Target: Molybdate ABC transporter substrate-binding protein, from bacteria

Target sequence: MKHLFKTLSTLLLLLFVHTHSFAADKITVAAAANLRYVLEELKQQYVKSHKGTQIDIVFGASGTLTQQIVNGANFDLFLAANTNFPEEVANQGFGHGKSVVYCYGKVALWSMTLNVKKGIKATLENPKVTRIAIANPKLAPYGKNAVETLQKLGLYKNIESKIVWGENINQTAHFVSTGNAQVGFVALSTILAPEMKGKQGNYYVLNNEECAPIAQAGVVIKNKNTVLAQAFLDYLLSDKAKPIWKKHGYELK

Starting binder, a minibinder of 66 residues: MTKEELLELFKERFPEYYKYIKGYFEDDDFVKFFSYLPNSKSQIAVAFDKDDPSIVELFESERRDR

Computed backbone of the complex, before any changes:
């Protein structure tokens, strides 16, 4: 039974690879790392009503993905964690149409062990905080917004030697969840993901004066599957997608 | 999927990284391929989930050969 199942699974995968080379109904999405869980759920809903459509998703920091796109990597849709990166992609001639804001993400201060409810300053002044996880501000918009918040509050210079830099917002969250850092600035969507149920720890959602919700924009990439990419983007903007976005802590408008 | 199957998928989907592949890391859940792109101070790592290779994560970090 197990050997037959493994053989069948291997054969189906090989056939899938060969038929994939001939099938036309596939898109590859470059997606900001904060979208890791929400986009998986949105994809699952979409493909139920669009059978035969394949959606491959490549998550990463938006700056990393921007460089890959402008260097000619094969993507059909770019969903960034800001407006600047998709505008840059479009302005360099890689976009099909204009960028559009598809959601607003929120930054949260997160700890598995410390009370963070008194806010950023009180939390970071706790002498138990010796390592603070922040995503690389050059590559990750959530990291850039966190650094700008800390600078605006006059805190950055005092804590910069404690920063553990994440390569993207998901790795940053991993530093917090494993205890490598006592606190970190992460995407609210990571904390609210179904995978985090029962393990959310302690979090404080940054208010609008500290960090306004981050406008996240996407753009269809000039490629072979622009119609399919546009259809998926239209779904992400649709009323059908709204409950999933909100469940994962995103704002819309 | 096995590492060998994922390597073929990596070659198909990311030929620009495959050309400059330097190694890989594998655990029970993931296979991660590392590439040192020319004219870059960074390495790119491409992590495949063995159970769902339609979902991939990119990592960019400082190269270790400097």
């Amino acid at each position: 039974m197990k050997h037959l199942f493994k053989t069948l699974s291997t054969l189906l995968l090989l056939l899938f690879v060969h038929t994939h080379s001939f099938a036309a109904d596939k898109i590859t999405v470059a997606a900001a790392a904060n979208l890791r869980y929400v986009l998986e759920e949105l994809k699952q809903q979409y493909v139920k009503s669009h059978k035969g459509t394949q959606i491959d998703i490549v998550f990463g920091a938006s700056g990393t993905l921007t460089q890959q796109i402008v260097n000619g990597a094969n993507f059909d849709l770019f969903l960034a964690a800001n407006t600047n990166f998709p505008e840059e992609v479009a302005n360099q001639g890689f976009g099909h149409g204009k960028s559009v804001v598809y959601c607003y993400g929120k930054v949260a201060l997160w700890s598995m062990t410390l009370n963070v409810k008194k806010g950023i300053k009180a939390t970071l002044e706790n002498p138990k905080v010796t390592r603070i996880a922040i995503a690389n501000p050059k590559l990750a918009p959530y990291g850039k917004n966190a650094v700008e918040t800390l600078q605006k509050l006059g805190l950055y210079k005092n804590i910069e030697s404690k920063i553990v830099w994440g390569e993207n917002i998901n790795q940053t969250a991993h530093f917090v969840s494993t205890g490598n850092a006592q606190v970190g600035f992460v995407a609210l969507s990571t904390i609210l993901a179904p995978e985090m149920k029962g393990k959310q720890g302690n979090y404080y959602v940054l208010n609008n004066e500290e960090c306004a919700p981050i406008a996240q924009a996407g753009v269809v990439i000039k490629n072979k599957n622009t119609v399919l990419a546009q259809a998926f983007l239209d779904y992400l903007l649709s009323d059908k997608a709204k409950p999933i976005w909100k469940k994962h802590g995103y704002e819309l408008k | 999927m096995t590492k060998e199957e994922l390597l073929e998928l990596f070659k198909e989907r990311f030929p620009e990284y495959y050309k400059y592949i330097k190694g890989y890391f594998e655990d029970d859940d993931f296979v991660k391929f590392f590439s040192y792109l020319p004219n870059s101070k960074s390495q790119i790592a491409v992590a495949f989930d063995k159970d769902d290779p339609s979902i991939v994560e990119l990592f960019e970090s400082e190269r270790r050969d400097r």

No binding has been measured for any of these designs; the structures and the verdicts on affinity are all computed predictions.

## L58Y + E60P

Binding to the target under L58Y + E60P was predicted to be severely impaired. Both residues sit on the binder's last strand. L58 had packed on the target's V58 and shared a backbone-backbone H-bond with its F59, while E60 had made an H-bond to T64 and packed on L139. The modelled mutant did not settle into a dependable position on the target, so its new contacts cannot be read. Proline lacks the backbone N-H that strands use for pairing, which may have contributed, but the two swaps were not separated. The starting design remained the running best.

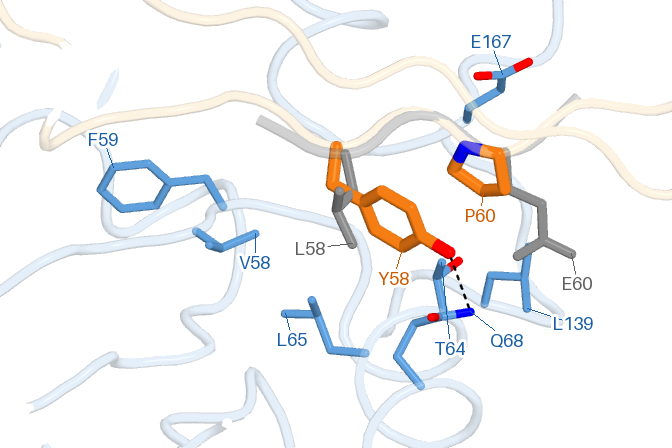
Binder swaps L58Y and E60P, with the old side chains in gray, the new ones in orange and the target's residues, including V58, F59, T64 and L139, in blue. Dashes in these pictures mark polar contacts in a single prediction; a bond that most other predictions lack is treated as absent in the text.

## E60Q + S61G

Once E60Q + S61G was introduced, the binder became a tighter binder by prediction, and both swaps were carried forward. On the last strand, E60 had bonded to the target's T64 and packed on L139; Q60 instead made an H-bond to Q67. Next to it, S61 had packed on E167, and G61 kept no lasting contact. Elsewhere, the binder's I55 gained packing on R36 but lost it on F59, and S54 lost its packing on D56 and its backbone pairing with I57. A neutral amide probably suits the polar, uncharged Q67 well, though the share owed to each swap is unknown.

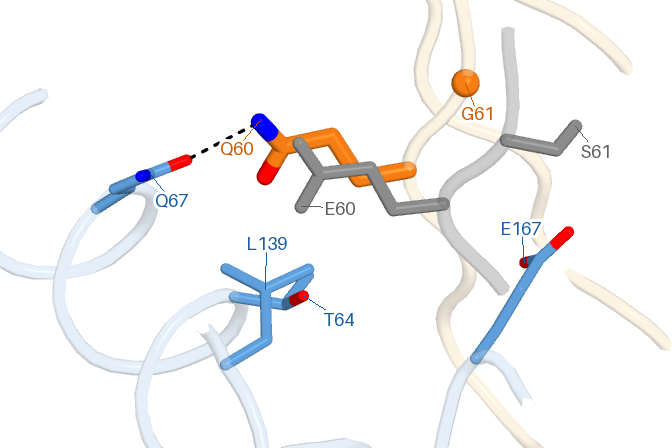
Binder swaps E60Q and S61G, shown with target residues T64, Q67, L139 and E167.

## S54G + E57D

The S54G + E57D mutant was expected to bind the target far less tightly than the running best. S54, in the loop before the last strand, had only grazed the target's I57 in this model, and G54 did little more, touching I57 and D56 lightly. On the strand, E57 had made an H-bond to N170; the shorter D57 formed a salt bridge with R36 instead. Q60 also gained packing on T64. These contacts do not explain so large a predicted loss, since a new salt bridge would ordinarily look favorable. Neither swap was kept.

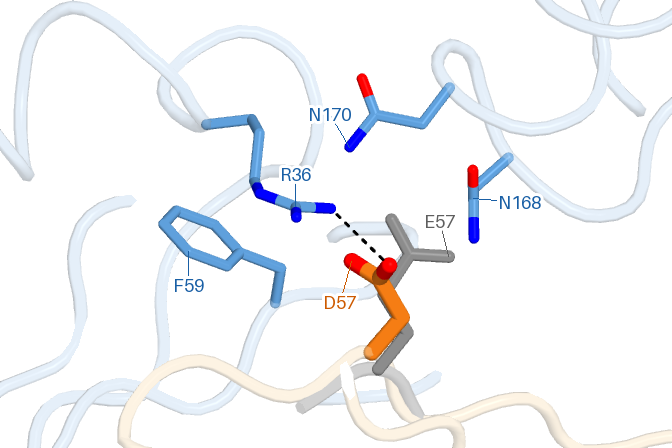
Binder swap E57D, shown with target residues R36, F59, N168 and N170.

## E16Q + L58M

Relative to the running best, E16Q + L58M was predicted to bind about the same. E16, on the binder's second helix, had lightly touched the target's N74, whereas Q16 made an H-bond to Q68. On the last strand, M58 kept L58's packing on V58 and its backbone pairing with F59, then added packing on T64 and Q68 and a backbone H-bond to N168. S54 regained its contacts with K43, D56 and I57, while I55 lost its packing on R36. Methionine is also nonpolar, which may be why it was tolerated at position 58. The running best was left unchanged.

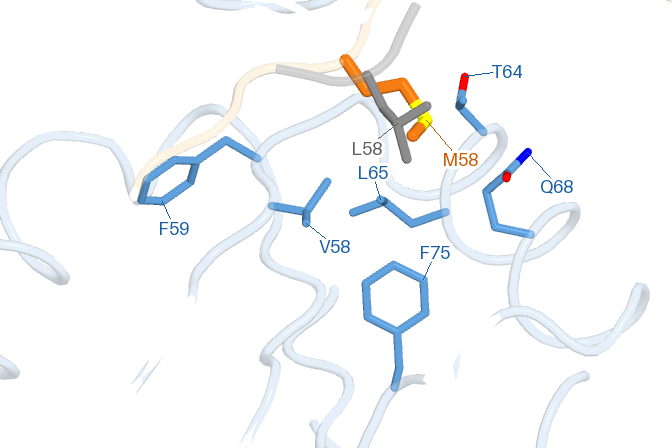
Binder swap L58M, shown with target residues V58, F59, T64 and Q68.

## R13Q + E57N

Following R13Q + E57N, the target was predicted to be bound far worse than by the running best. R13, on the first helix, had packed on the target's D56 and paired with it in a salt bridge. E57, on the last strand, had made an H-bond to N170. The model gave no trustworthy placement for the mutant, so neither replacement's contacts can be described. Losing the charge attraction to D56 is one possible cost, but this pair alone cannot show which swap did the harm. Both were dropped.

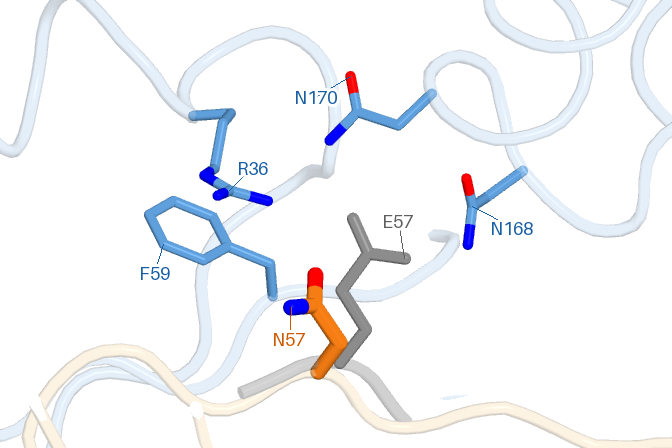
Binder swap E57N, shown with target residues R36, F59, N168 and N170.

## R13Q + L58I

Binding to the target under R13Q + L58I was predicted to be improved, and the pair was carried forward. Q13 gave up R13's salt bridge with the target's D56 and only brushed T28. I58 kept L58's packing on V58 and backbone pairing with F59, and added a backbone H-bond to N168. The loop residue S54 regained its H-bond to K43, its packing on D56 and its backbone pairing with I57; I55 lost its packing on R36. Isoleucine is branched next to the backbone, a shape that favors strands, and this may have helped. The salt bridge, at least, was evidently not indispensable in the model.

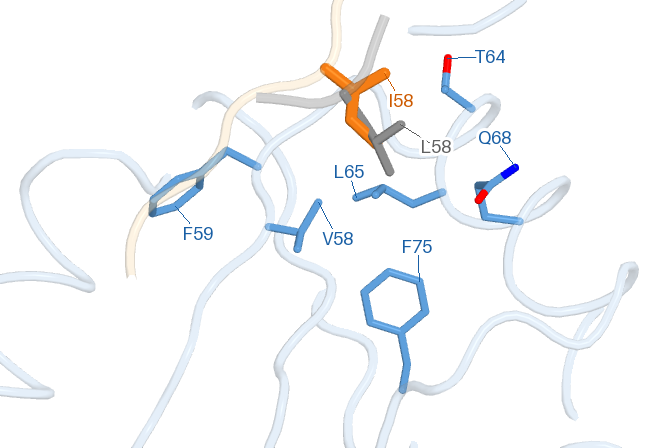
Binder swap L58I, shown with target residues V58, F59, T64 and Q68.

## S54Q + I58L

Once S54Q + I58L was introduced, the binder became a far weaker binder by prediction. S54 had made an H-bond to the target's K43, packed on D56 and paired through its backbone with I57. I58 had packed on V58, with backbone H-bonds to F59 and N168. No reliable arrangement of the complex emerged for the mutant, so the fate of these contacts is unknown. Glutamine is much larger than serine and may have fitted poorly in the loop, but the swaps came together. The running best kept S54 and I58.

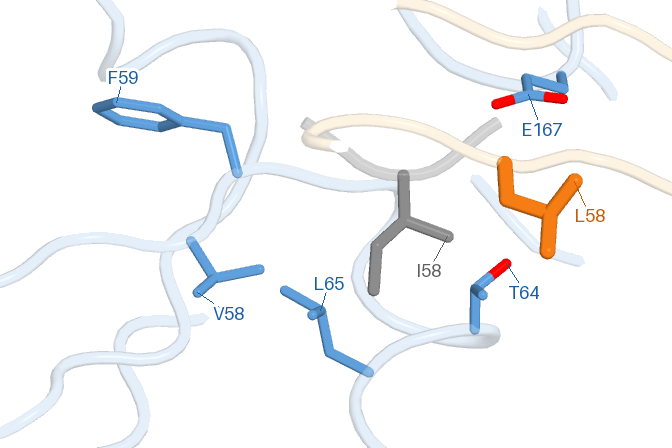
Binder swap I58L, shown with target residues V58, F59, T64 and E167.

## D52L + S54T

The D52L + S54T mutant was expected to bind the target far less tightly than the running best. Both positions lie in the loop leading into the last strand. D52 sat near the target's E40, a pairing of like charges, while S54 bonded to K43, packed on D56 and paired with I57. The mutant's position on the target could not be modelled with any certainty. Removing a negative charge near E40 might have been expected to help, so the known contacts do not explain the result. Both swaps were discarded.

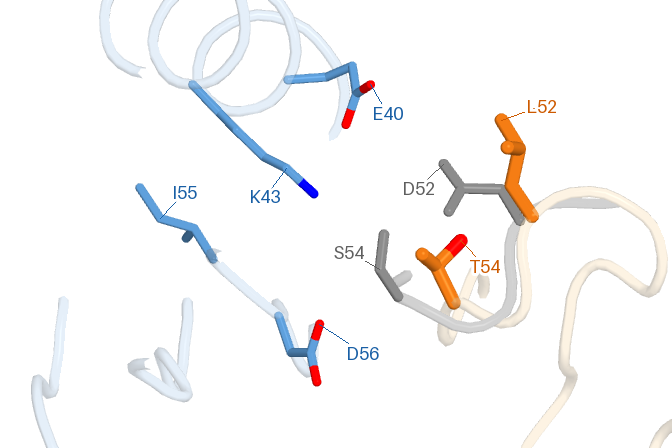
Binder swaps D52L and S54T, laid onto the earlier design's pose, with target residues E40, K43 and D56.

## E16T + Q60I

Relative to the running best, E16T + Q60I was predicted to bind far worse. E16, on the second helix, had made only slight contact with the target's N71. Q60, on the last strand, had been busier, with H-bonds to T64 and Q67 and packing on T64 and L139. The prediction left the mutant without a dependable bound position. Isoleucine's side chain cannot form H-bonds, so losing Q60's polar links is a plausible cause, although E16T was not tested apart from it. The running best stood.

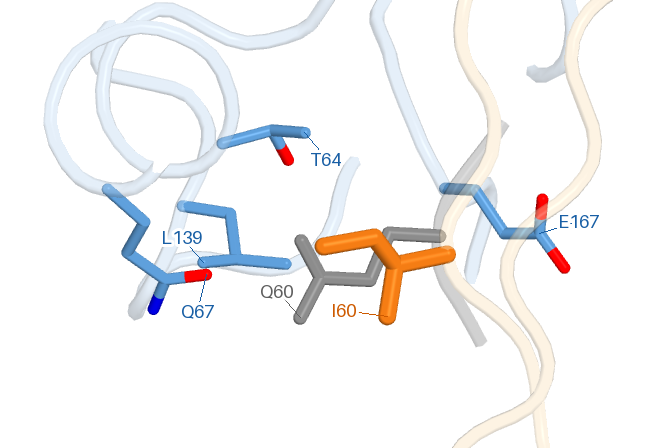
Binder swap Q60I, shown with target residues T64, Q67, L139 and E167.

## V56T + I58L

Following V56T + I58L, the target was predicted to be bound worse than by the running best. Both residues lie on the last strand. T56 kept V56's backbone pairing with the target's I57 and F59 but lost its packing on V58. L58 still packed on V58 and gained T64, yet lost the backbone H-bond to N168. Nearby, E57 lost its H-bond to N170 and Q60 its packing on L139. Threonine is more polar than valine, which may have weakened the contact with V58. Neither swap was carried forward.

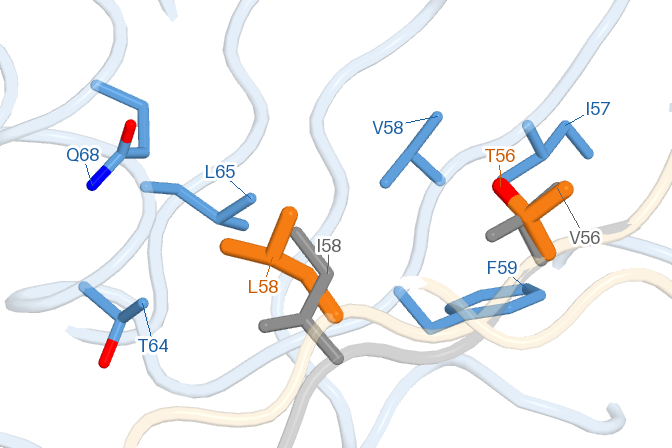
Binder swaps V56T and I58L, shown with target residues I57, V58, F59 and T64.

## Y17F + S54A

Binding to the target under Y17F + S54A was predicted to be severely impaired. On the second helix, Y17 had both packed on the target's Q68 and made an H-bond to it; F17 kept only the packing. In the loop, A54 preserved S54's packing on D56 and backbone pairing with I57 but lost the H-bond to K43. Each swap removed a hydroxyl group and, with it, a polar link to the target, which may account for the drop. How much each contributed is unresolved, and both were rejected.

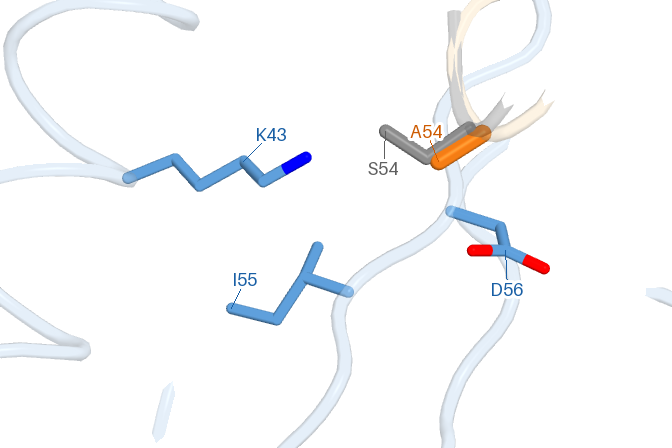
Binder swap S54A, shown with target residues K43, I55 and D56.

## S54R + V56K

Once S54R + V56K was introduced, the binder became a far weaker binder by prediction. R54 still packed on the target's D56 and paired with I57, but it replaced an H-bond to K43 with a like charge close by. K56 kept V56's packing on V58 and its backbone H-bonds with I57 and F59. Other contacts disappeared: I55 with I57, I58's backbone with N168, and F59 with N168. Repulsion between R54 and K43 is a likely contributor, though V56K cannot be cleared. The running best was retained.

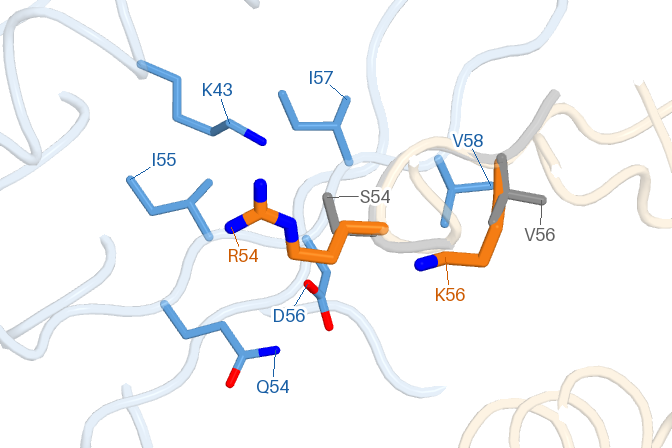
Binder swaps S54R and V56K, shown with target residues K43, D56, I57 and V58.

## F14E + E57K

The F14E + E57K mutant was expected to bind the target far less tightly than the running best. F14, in the loop after the first helix, had packed on the target's V58. E57, on the last strand, had packed on F59 and made H-bonds to N168 and N170. The mutant's modelled placement was too uncertain to show what replaced them. A charged glutamate is poorly suited to F14's nonpolar contact with V58, which may explain part of the loss; E57K may explain the rest. Neither swap was kept.

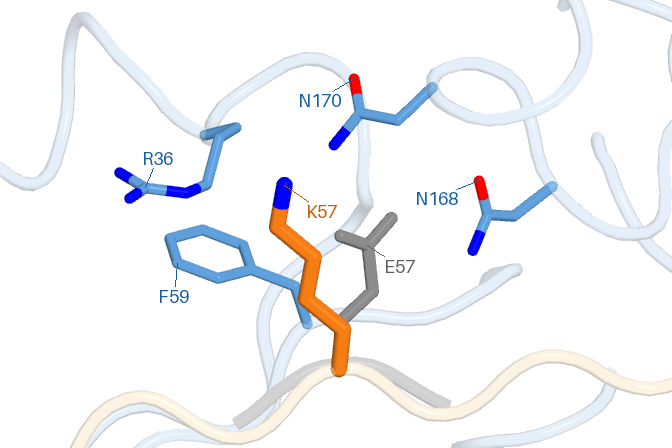
Binder swap E57K, laid onto the earlier design's pose, with target residues R36, F59, N168 and N170.

## Y17Q + I44Y

Relative to the running best, the Y17Q + I44Y mutant was predicted to be the tighter binder, and both swaps were carried forward. On the second helix, Q17 kept Y17's H-bond to the target's Q68 but not its packing. On the third strand, I44 had made no lasting contact, whereas Y44 packed on T64 and made an H-bond to Q67. Q13 gained packing on V58 and backbone pairing with N74, and F14 gained packing on Q68. I58's backbone H-bond and F59's packing, both to N168, were lost. Tyrosine can offer both a broad ring and a polar hydroxyl, which probably suited T64 and Q67.

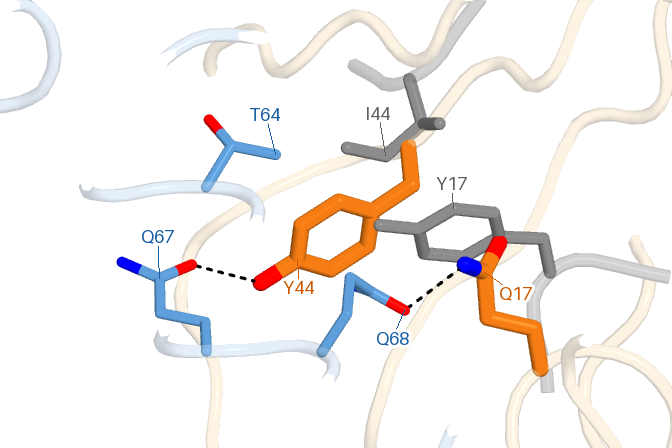
Binder swaps Y17Q and I44Y, shown with target residues T64, Q67 and Q68.

## E12A + Q13E

Following E12A + Q13E, the target was predicted to be bound far worse than by the running best. Both residues are on the first helix. A12 touched the target's N74 as lightly as E12 had. Q13 had packed on T28 and V58, with its side chain bonded to N74's backbone; E13 lost these contacts, keeping only the backbone pairing with N74. It gained a salt bridge with K26 but placed a like charge near D56. That repulsion may have outweighed the new attraction. Both swaps were dropped.

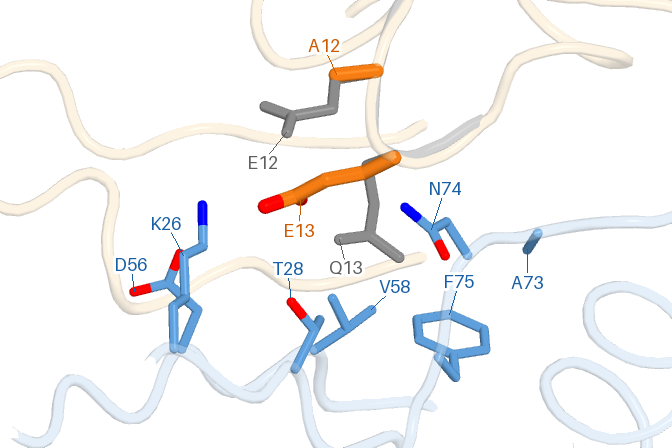
Binder swaps E12A and Q13E, shown with target residues K26, D56, V58 and N74.

## S54T + V56T

Binding to the target under S54T + V56T was predicted to be essentially preserved. T54 kept S54's H-bond to the target's K43, its packing on D56 and its backbone pairing with I57. T56 likewise kept V56's packing on V58 and its backbone H-bonds with I57 and F59. Threonine retains serine's hydroxyl and is close to valine in size, which probably explains why the contacts survived. With no predicted gain, the running best was not replaced.

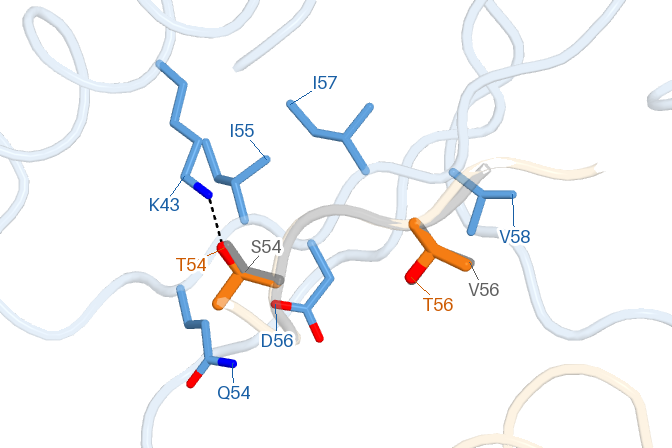
Binder swaps S54T and V56T, shown with target residues K43, D56, I57 and V58.

## What this target wants from a binder

The overall best was the Y17Q + I44Y mutant, which also carried R13Q, L58I, E60Q and S61G. It was predicted to bind far better than the starting design.

Final binder sequence: MTKEELLELFKEQFPEQYKYIKGYFEDDDFVKFFSYLPNSKSQYAVAFDKDDPSIVEIFQGERRDR

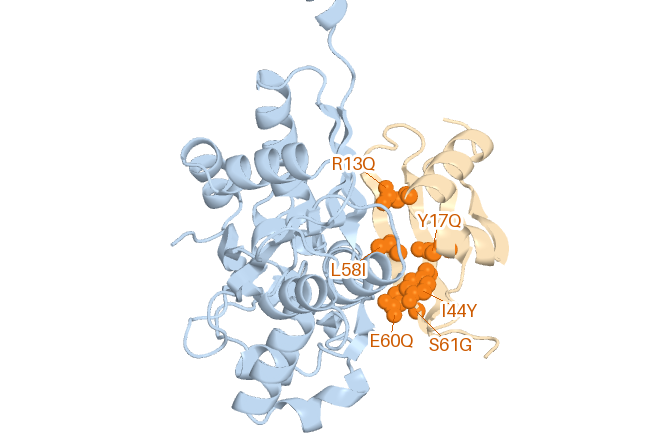
The final complex, with the target in pale blue, the binder in pale orange and the side chains changed from the start as orange spheres.

The predictions favor a binder whose last strand pairs with the target's I57 and F59 and lays nonpolar side chains over V58. Position 58 seems best served by isoleucine: methionine held level in an earlier background, while mutants returning to leucine fared worse, always with a second swap present. Position 56 suits valine, and threonine was tolerated in one of its two pairings.

Around this strand, polar groups need to match their neighbors. Position 60 favors glutamine, facing T64 and Q67; the mutants with proline or isoleucine there did badly. Tyrosine at 44 appears to support the same patch, and glutamine at 17 can reach Q68, though those two arrived together. Position 54 calls for a small side chain with a hydroxyl near K43: serine served well and threonine matched it in one of two pairings, while mutants with glycine, alanine, glutamine or arginine all fell far behind. Glutamate at 57 is worth keeping, since every mutant that replaced it was predicted to be far weaker, although never on its own evidence.

On the first helix, neutral glutamine at 13 is favored, and a negative charge near D56 is best avoided. The predictions also advise caution about placing a charge at F14, which packs on V58, or replacing D52, even though the contacts do not show why D52 matters.